The target is 1-(5-phosphoribosyl)-5-((5-phosphoribosylamino)methylideneamino)imidazole-4-carboxamide isomerase, from Pseudomonadota.

Here is its sequence: MSGLDHNTPRPTEIKLHQKSNELELAFDNGRSFRLPCEFLRVYSPSAEVRGHGPGQETLQVGKRGVEISGIEPVGNYAVVLQFSDGHDSGIYSWDYLYDLGNNHDALWQNYLDRLAEAGASRDPVSDNPLAPKKQGGCGSGGCGSGGCGSK

And here is the starting design, a minibinder of 90 residues: MRIRVREIEQGGRPAREYRIYGERAAVIVVSERLRDGRRKLDVHLFDLREMYIFARPPIILPPNEDEARIFERVVREAERMIREYEAAHQ

Backbone model:
């Protein structure tokens, strides 16, 4: 579905707030939202995040602090959001953006619950040659100090 | 000003996209034929520095439009919008 019909709310303004790292969306029905860039990133509608069918979504981890580096309009129905981690394959239709805004709190809590269930984190793993986190295995995956201490 | 024109598809229907770029602002116009044959020009202005996109009033044209005249009108209106915006935001 292209995401547009006669009753779909349409954005009148889309503005990136770089200091707060939020995308502001104002719609022609009077609703407006300020959505964190991380939220938009982890709910990207791209195939890499959503998969190819129900139940194939990929939990996005380590995305705290991700920024939007570019906005590319697509016709009059969507935008591509380009993110600082290189992700640029999500086409955000107006109806999807509206749904994200309208359901932000529930979706954010669901994401946090999924992270906790997976033992995963919002915090990025450093790509520092002096501090490879994978060597210890301690940051996630149930390894923690409790796992290490009890063994 | 730099001008790009391309054919696109929206909701399974053909449309033409015009992009007119100034130094700070761009105007994006999407032209599509309505069911009754009229031409609708949806207009957005994009502040490239602030990454800020907003809608302008659409333009409705009669069904017998000449594509070259539509192009000329789009460019003229877009250039005016860009110049006015850039003057107000410098």
């Amino acid at each position: 579905m292209s995401g547009l019909d006669h009753n779909t709310p349409r954005p009148t303004e889309i503005k990136l707030h770089q200091k707060s790292n939020e995308l502001e969306l104002a719609f022609d029905n009077g609703r407006s939202f300020r959505l964190p860039c991380e939220f938009l990133r982890v709910y990207s509608p791209s195939a890499e995040v959503r998969g190819h069918g129900p139940g194939q979504e990929t939990l996005q981890v380590g995305k705290r602090g991700v920024e939007i580096s570019g906005i590319e309009p697509v016709g009059n129905y969507a935008v591509v959001l380009q993110f600082s981690d290189g992700h640029d394959s999500g086409i955000y239709s107006w109806d999807y953006l509206y749904d994200l805004g309208n359901n932000h709190d529930a979706l954010w809590q669901n994401y946090l619950d999924r992270l906790a269930e997976a033992g995963a984190s919002r915090d990025p793993v450093s790509d520092n040659p002096l501090a490879p986190k994978k060597q210890g295995g301690c940051g996630s995956g149930g390894c923690g100090s409790g796992g290490c201490g009890s063994k | 000003m730099r001008i790009r024109v391309r054919e696109i598809e929206q909701g399974g229907r053909p449309a033409r996209e015009y992009r007119i770029y100034g130094e700070r602002a761009a105007v994006i116009v999407v032209s599509e034929r309505l069911r009754d044959g009229r031409r609708k020009l949806d207009v957005h202005l994009f502040d490239l520095r602030e990454m800020y996109i907003f809608a302008r009033p659409p333009i409705i044209l009669p069904p017998n439009e000449d594509e070259a005249r539509i192009f000329e009108r789009v460019v003229r209106e877009a250039e005016r919008m860009i110049r006015e915006y850039e003057a107000a935001h410098q």

All the structures and binding effects that follow are computed rather than measured, so they may be mistaken.

We begin with F54I, which is predicted to destabilize the complex. In the starting design, our first baseline, F54 sits on the binder's fifth strand and lies against the target's E13. With isoleucine there, the binder cannot be placed reliably on the target, so we have no new contacts to inspect. Perhaps a flat ring covers the carbon stem of a glutamate better than a short, branched side chain can. We keep F54.

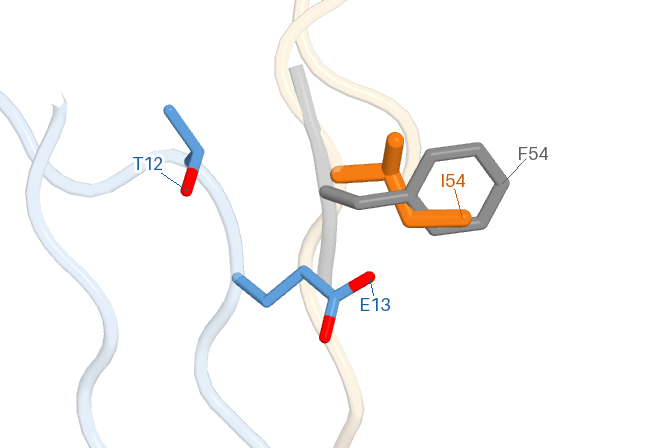
F54I is shown beside target T12 and E13, with the old side chain in gray, the new one in orange and the target's residues in blue. Dashes in these pictures mark polar contacts in a single prediction; the text counts only contacts that most of the models share.

One position along comes A55L, and predicted affinity is much higher. The alanine offers only a backbone hydrogen bond to the target's T12. Leucine retains that bond and settles against target P11, T12, E13, I14 and W94. Elsewhere, binder E32 gains a hydrogen bond to target N76, while binder Y52 and I53 lose their packing against target E13 and P73, respectively. The likely reason for the gain is that leucine fills a largely nonpolar patch beyond alanine's reach. This mutant becomes the baseline.

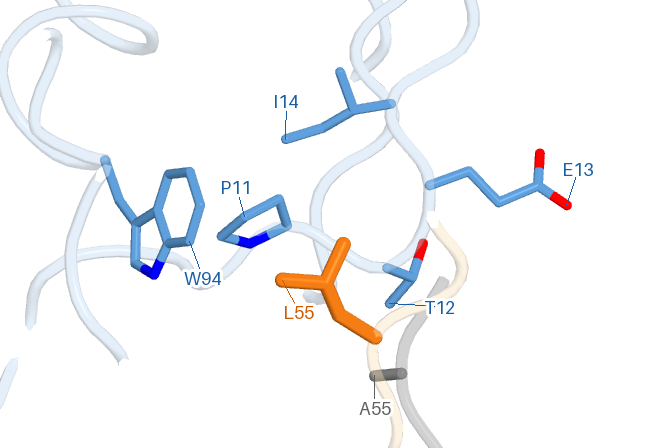
A55L is shown among target P11, T12, E13, I14 and W94.

On the binder's first strand we try Q10Y, which is far inferior by the score. Glutamine rests against G75 and Y77 of the target and hydrogen-bonds to both the backbone and the side chain of its N76. Tyrosine touches N76 and Y77 but makes neither bond, and binder L55 also loses touch with target E13. This site seems to need a flexible amide, able both to donate and to accept hydrogen bonds, more than an aromatic surface. Q10 stays.

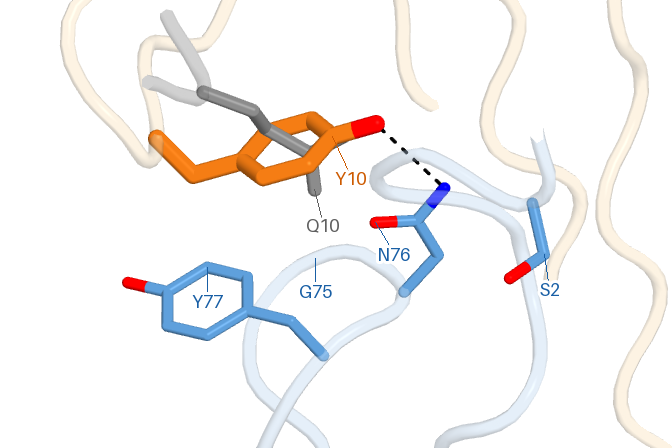
Q10Y appears with target S2, G75, N76 and Y77.

The mutation K40R, on the fourth strand, is predicted to stabilize the complex. Lysine has no lasting contact with the target, whereas arginine comes close to the target's R10, where we would ordinarily expect two positive charges to repel. Meanwhile, binder Y52 regains its packing against target E13, binder P58 meets target R10, and binder M51 leaves target S69. The added packing may outweigh the repulsion, but the contacts give no clear explanation. The baseline now carries A55L/K40R.

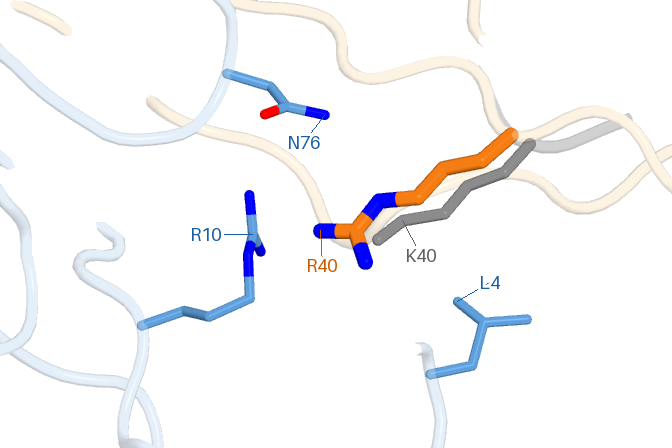
K40R is drawn with target L4, R10 and N76.

What happens if we put the alanine back with L55A? Predicted affinity is far lower. In the baseline, leucine covers the target's P11 through I14 along with W94; with alanine, no dependable binding arrangement emerges. The starting design does have a modelled interface with alanine here, so we should be cautious about that loss of definition. Still, both directions of the swap favor leucine, and we retain it.

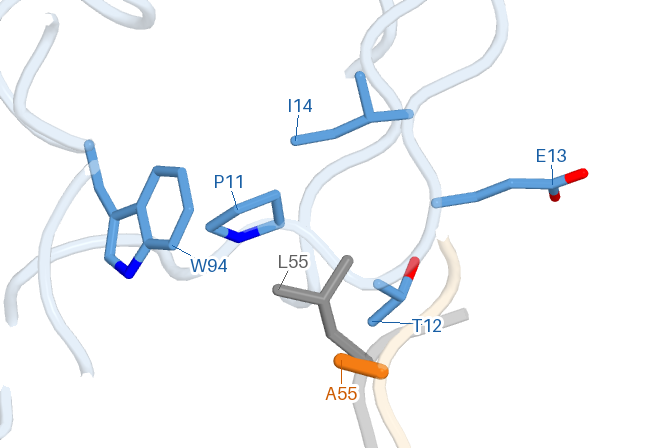
L55A is shown against target P11, T12, E13, I14 and W94.

Back on the first strand, I8L is predicted to be harmless, though it brings no clear benefit. Isoleucine only grazes the target's G75, and leucine does the same. Moving the branch point of a side chain presumably matters little when so little of it meets the target. The baseline keeps I8.

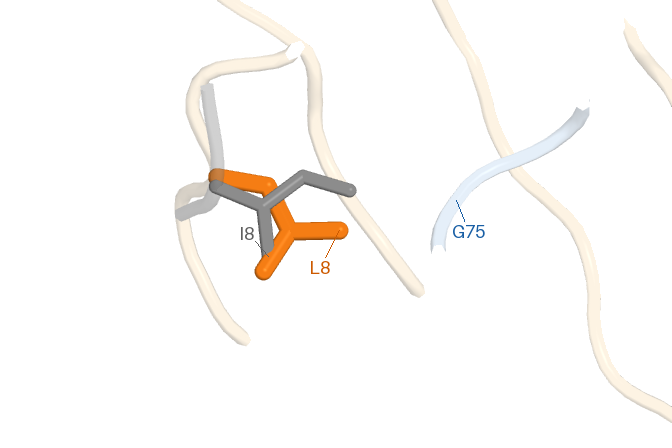
I8L appears next to target G75.

With E32M, on the third strand, the mutant is inferior by the score. Glutamate hydrogen-bonds to the target's N76, while methionine merely brushes it. Binder Y52 also loses both its hydrogen bond and its packing with target E13, although binder M51 picks up target S69. A carboxylate is a good acceptor for an asparagine amide and methionine's sulfur is a poor one, which plausibly accounts for part of the loss. We stay with E32.

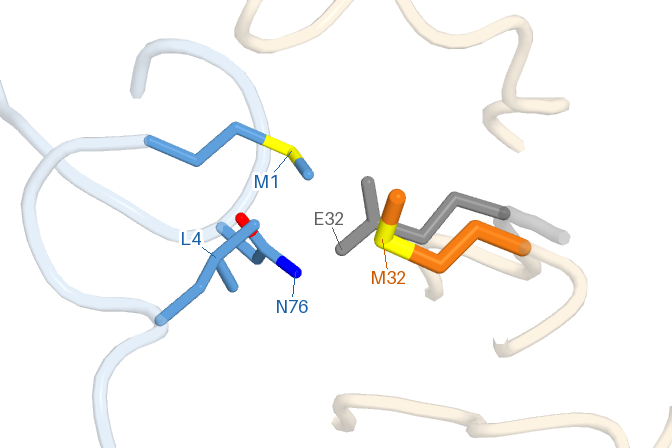
E32M is drawn with target M1, L4 and N76.

Now take R40I, which is predicted to be very harmful. Isoleucine removes the positive charge near the target's R10 and finds no persistent contact of its own. Binder R19 also loses its hydrogen bond to the backbone of target P73. If repulsion were the whole story, removing the charge should help. Since arginine outperforms both lysine and isoleucine, its broad guanidinium group may help organize the nearby polar residues, though the contacts do not establish that. R40 remains.

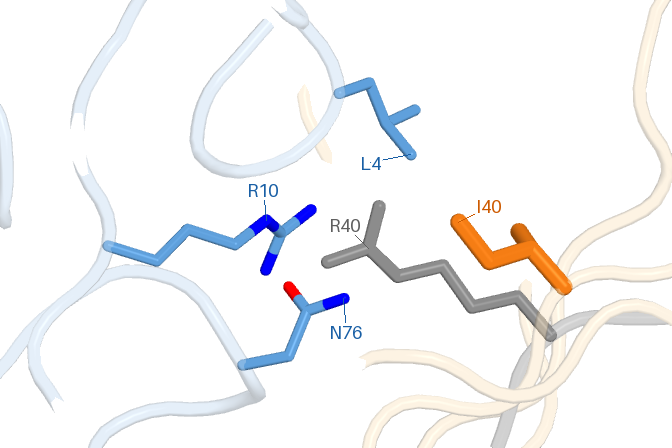
R40I is shown with target L4, R10 and N76.

We turn to L55Q, and the complex is predicted to be greatly destabilized. The leucine's snug fit against target residues including P11, I14 and W94 gives way to a model too uncertain to read for contacts. Glutamine is roughly as large as leucine, so size alone appears insufficient. A polar amide is probably costly to take out of water and press against this nonpolar patch. The baseline holds.

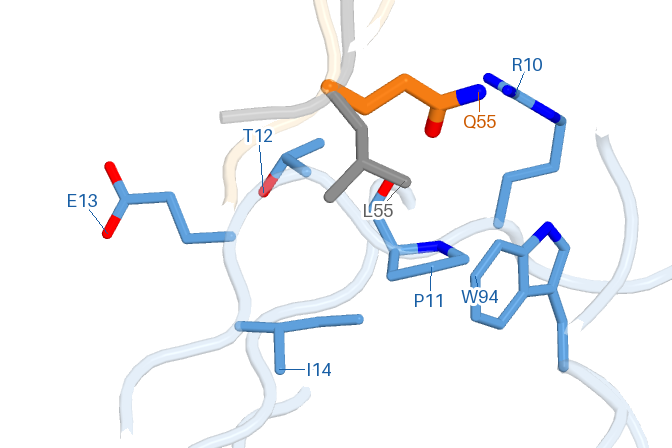
L55Q, laid onto the baseline's pose, is shown with target R10 through I14 and W94.

For I53A, also on the fifth strand, predicted affinity is much lower. Both residues make the same backbone hydrogen bond to the target's I14, so the direct contact does not explain the drop. The neighbors do change: binder F54 and L55 both lose contact with target E13, while binder M51 gains target S69. Isoleucine favors strand structure more than alanine does, and its bulk may help hold these neighbors in position. We leave I53 in place.

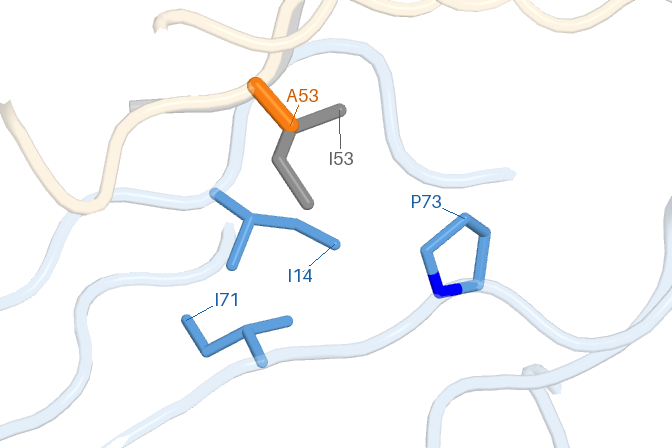
I53A appears with target I14, I71 and P73.

The F46L mutant, altered on the fourth strand, is about level with the baseline by the score. Phenylalanine lies against the target's I71 and P73, and leucine reaches only P73. At the same time, binder I53 takes up contact with target I71, and binder M51 with target S69. It looks as though a smaller hydrophobic residue is tolerated because a neighbor covers what it leaves open. With no clear gain, we keep F46.

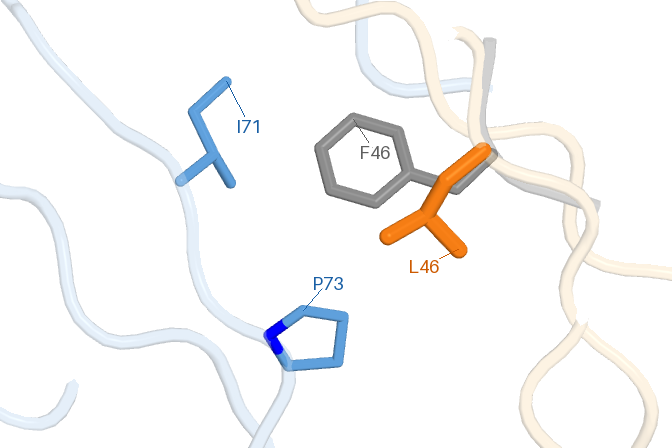
F46L is shown beside target I71 and P73.

On the same strand, D42A is predicted to destabilize the complex severely. Aspartate connects two parts of the target, forming a salt bridge with R10 and a hydrogen bond with N76. Alanine still touches N76 but can make neither polar interaction, and binder P58 loses its contact with target R10 as well. The carboxylate thus seems to be the valuable part, perhaps also because it offsets the positive charges of target R10 and binder R40. D42 stays.

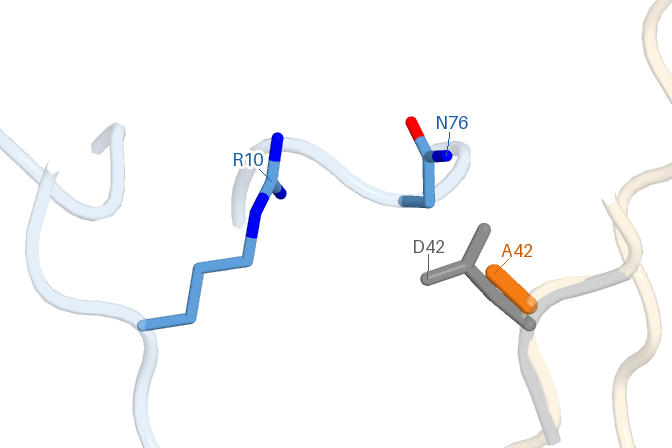
D42A is drawn with target R10 and N76.

With I8M, predicted affinity is essentially unchanged. Methionine is longer and more flexible than isoleucine, yet it too only skims the target's G75. Taken with the leucine result, this suggests a peripheral position that is indifferent among these hydrophobic side chains. We carry on with I8.

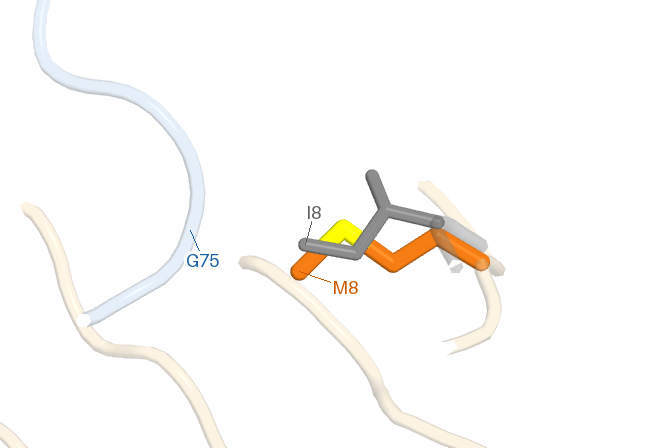
I8M is shown near target G75.

Next is M51F, on the fifth strand, and it is predicted to be harmful. Methionine rests against the target's L16, and their backbones share a hydrogen bond. Phenylalanine spreads over target L16, S69, G70 and I71, but the backbone bond disappears, and binder Q10 loses contact with target G75. Accommodating the rigid ring may pull this part of the strand away from its partner, a cost that the wider contact does not repay. We retain M51.

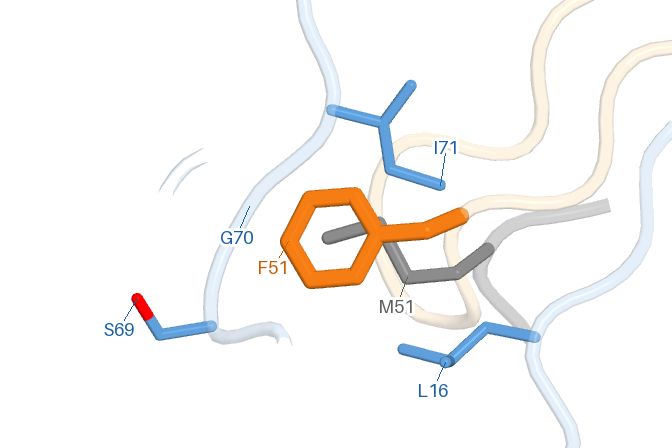
M51F appears among target L16, S69, G70 and I71.

Position 55 gives us another mutant, L55E, which is far inferior by the score. Glutamate preserves the backbone bond and packing with the target's T12 but gives up P11, E13, I14 and W94. The effects reach the target's N76, whose side chain loses its hydrogen bonds to binder Q10 and E32, although binder E17 gains one to the backbone of target G75. Alanine, glutamine and glutamate together suggest that this position needs both bulk and nonpolar character. Leucine stays.

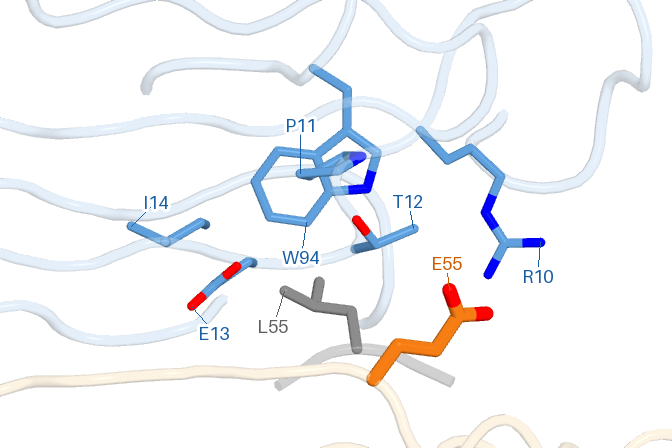
L55E is drawn with target R10 through I14 and W94.

When we make D42Q, predicted affinity is sharply lower. Glutamine hydrogen-bonds to the target's R10 in place of aspartate's salt bridge, and it touches target N76 without the former hydrogen bond. Binder R40 and P58 also lose their closeness to target R10. As with alanine, the negative charge is gone, and a longer, neutral polar group apparently cannot substitute for the short carboxylate. We hold on to D42.

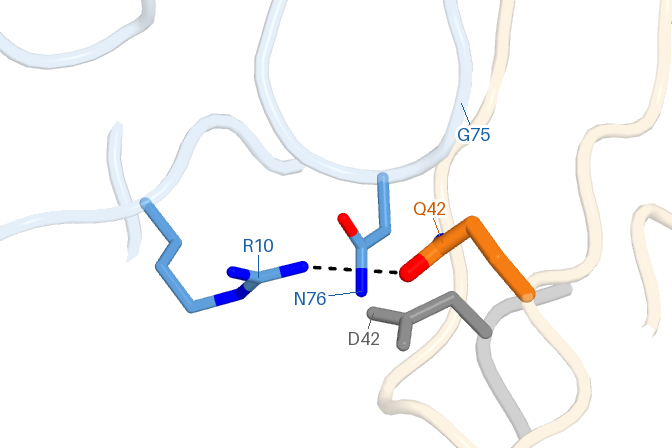
D42Q is shown with target R10, G75 and N76.

The mutation I53V removes a single carbon and is predicted to be highly harmful. Valine maintains the backbone bond to the target's I14 and even adds packing there, while binder M51 gains target S69. However, binder F46 loses target P73, and binder P58 loses target R10. Valine is an excellent strand former, so strand preference cannot explain both this result and the alanine one. The full length of isoleucine may be needed to support the surrounding packing, and we keep it.

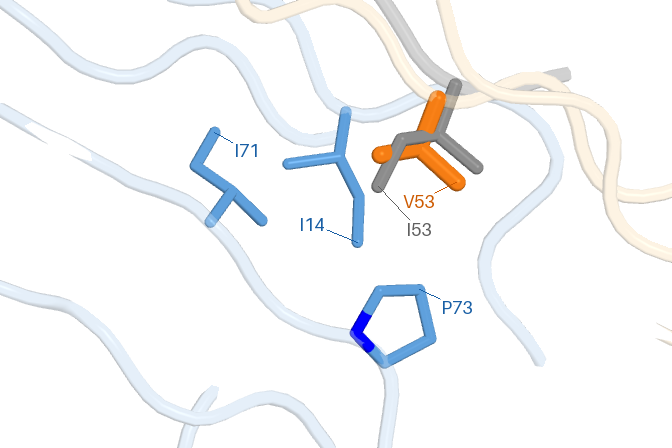
I53V appears beside target I14, I71 and P73.

In the loop after the fifth strand, P57F is predicted to destabilize the complex substantially. Proline makes only glancing contact with the target's R10, and with phenylalanine the binder's placement becomes uncertain. So faint a contact does not explain so large an effect. Proline's constrained backbone may shape the loop, or the larger ring may lack room. P57 is retained.

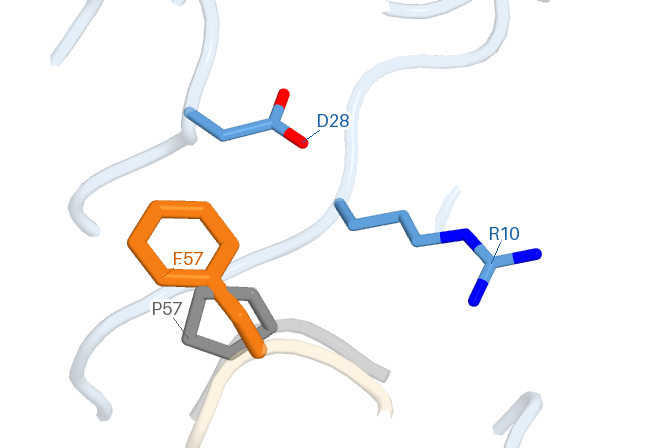
P57F is drawn with target R10 and D28.

The best design overall is therefore A55L/K40R, which is far superior to the starting design by the score and has a confidently modelled interface.

Here is its sequence: MRIRVREIEQGGRPAREYRIYGERAAVIVVSERLRDGRRRLDVHLFDLREMYIFLRPPIILPPNEDEARIFERVVREAERMIREYEAAHQ

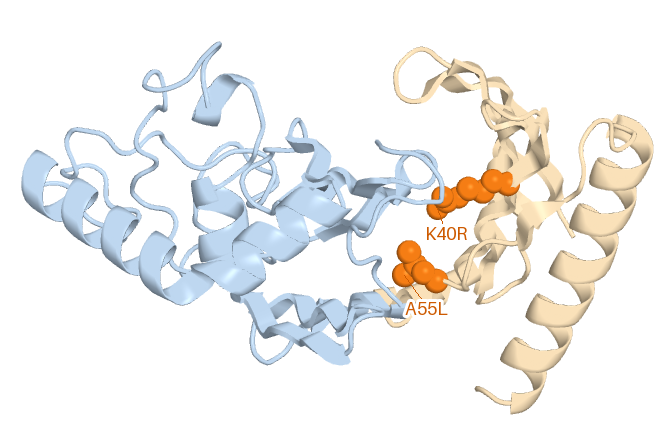
The whole final complex is shown with the target in pale blue, the binder in pale orange and the side chains changed by A55L/K40R as orange spheres.

So what does this target want from a binder? The predictions favor a strand that pairs with the target's own, with binder positions 51, 53 and 55 making backbone hydrogen bonds to target L16, I14 and T12. Along that strand they favor a flexible methionine at 51, isoleucine at 53, an aromatic ring at 54 and, above all, a nonpolar leucine at 55 that reaches target P11, I14 and W94. Binder Y52 adds contacts with target E13 and K15, though no mutant tests it.

They also favor a polar network around the target's N76 and R10, with the binder supplying an amide at 10, carboxylates at 32 and 42, and arginine at 40, alongside proline at 57 in the nearby loop. Binder R19, which forms a salt bridge with target E72, is untested, as are the hydrophobic binder residues I28 and V30. There is some freedom among hydrophobic side chains at binder positions 8 and 46.

What the predictions advise against is a small, polar or charged residue at 55, a shorter side chain at 53, a neutral residue at 40 or 42, and a bulky ring at 57. They also disfavor giving up hydrogen bonds for nonpolar surface at 10, 32 or 51, even where the new side chain touches more of the target.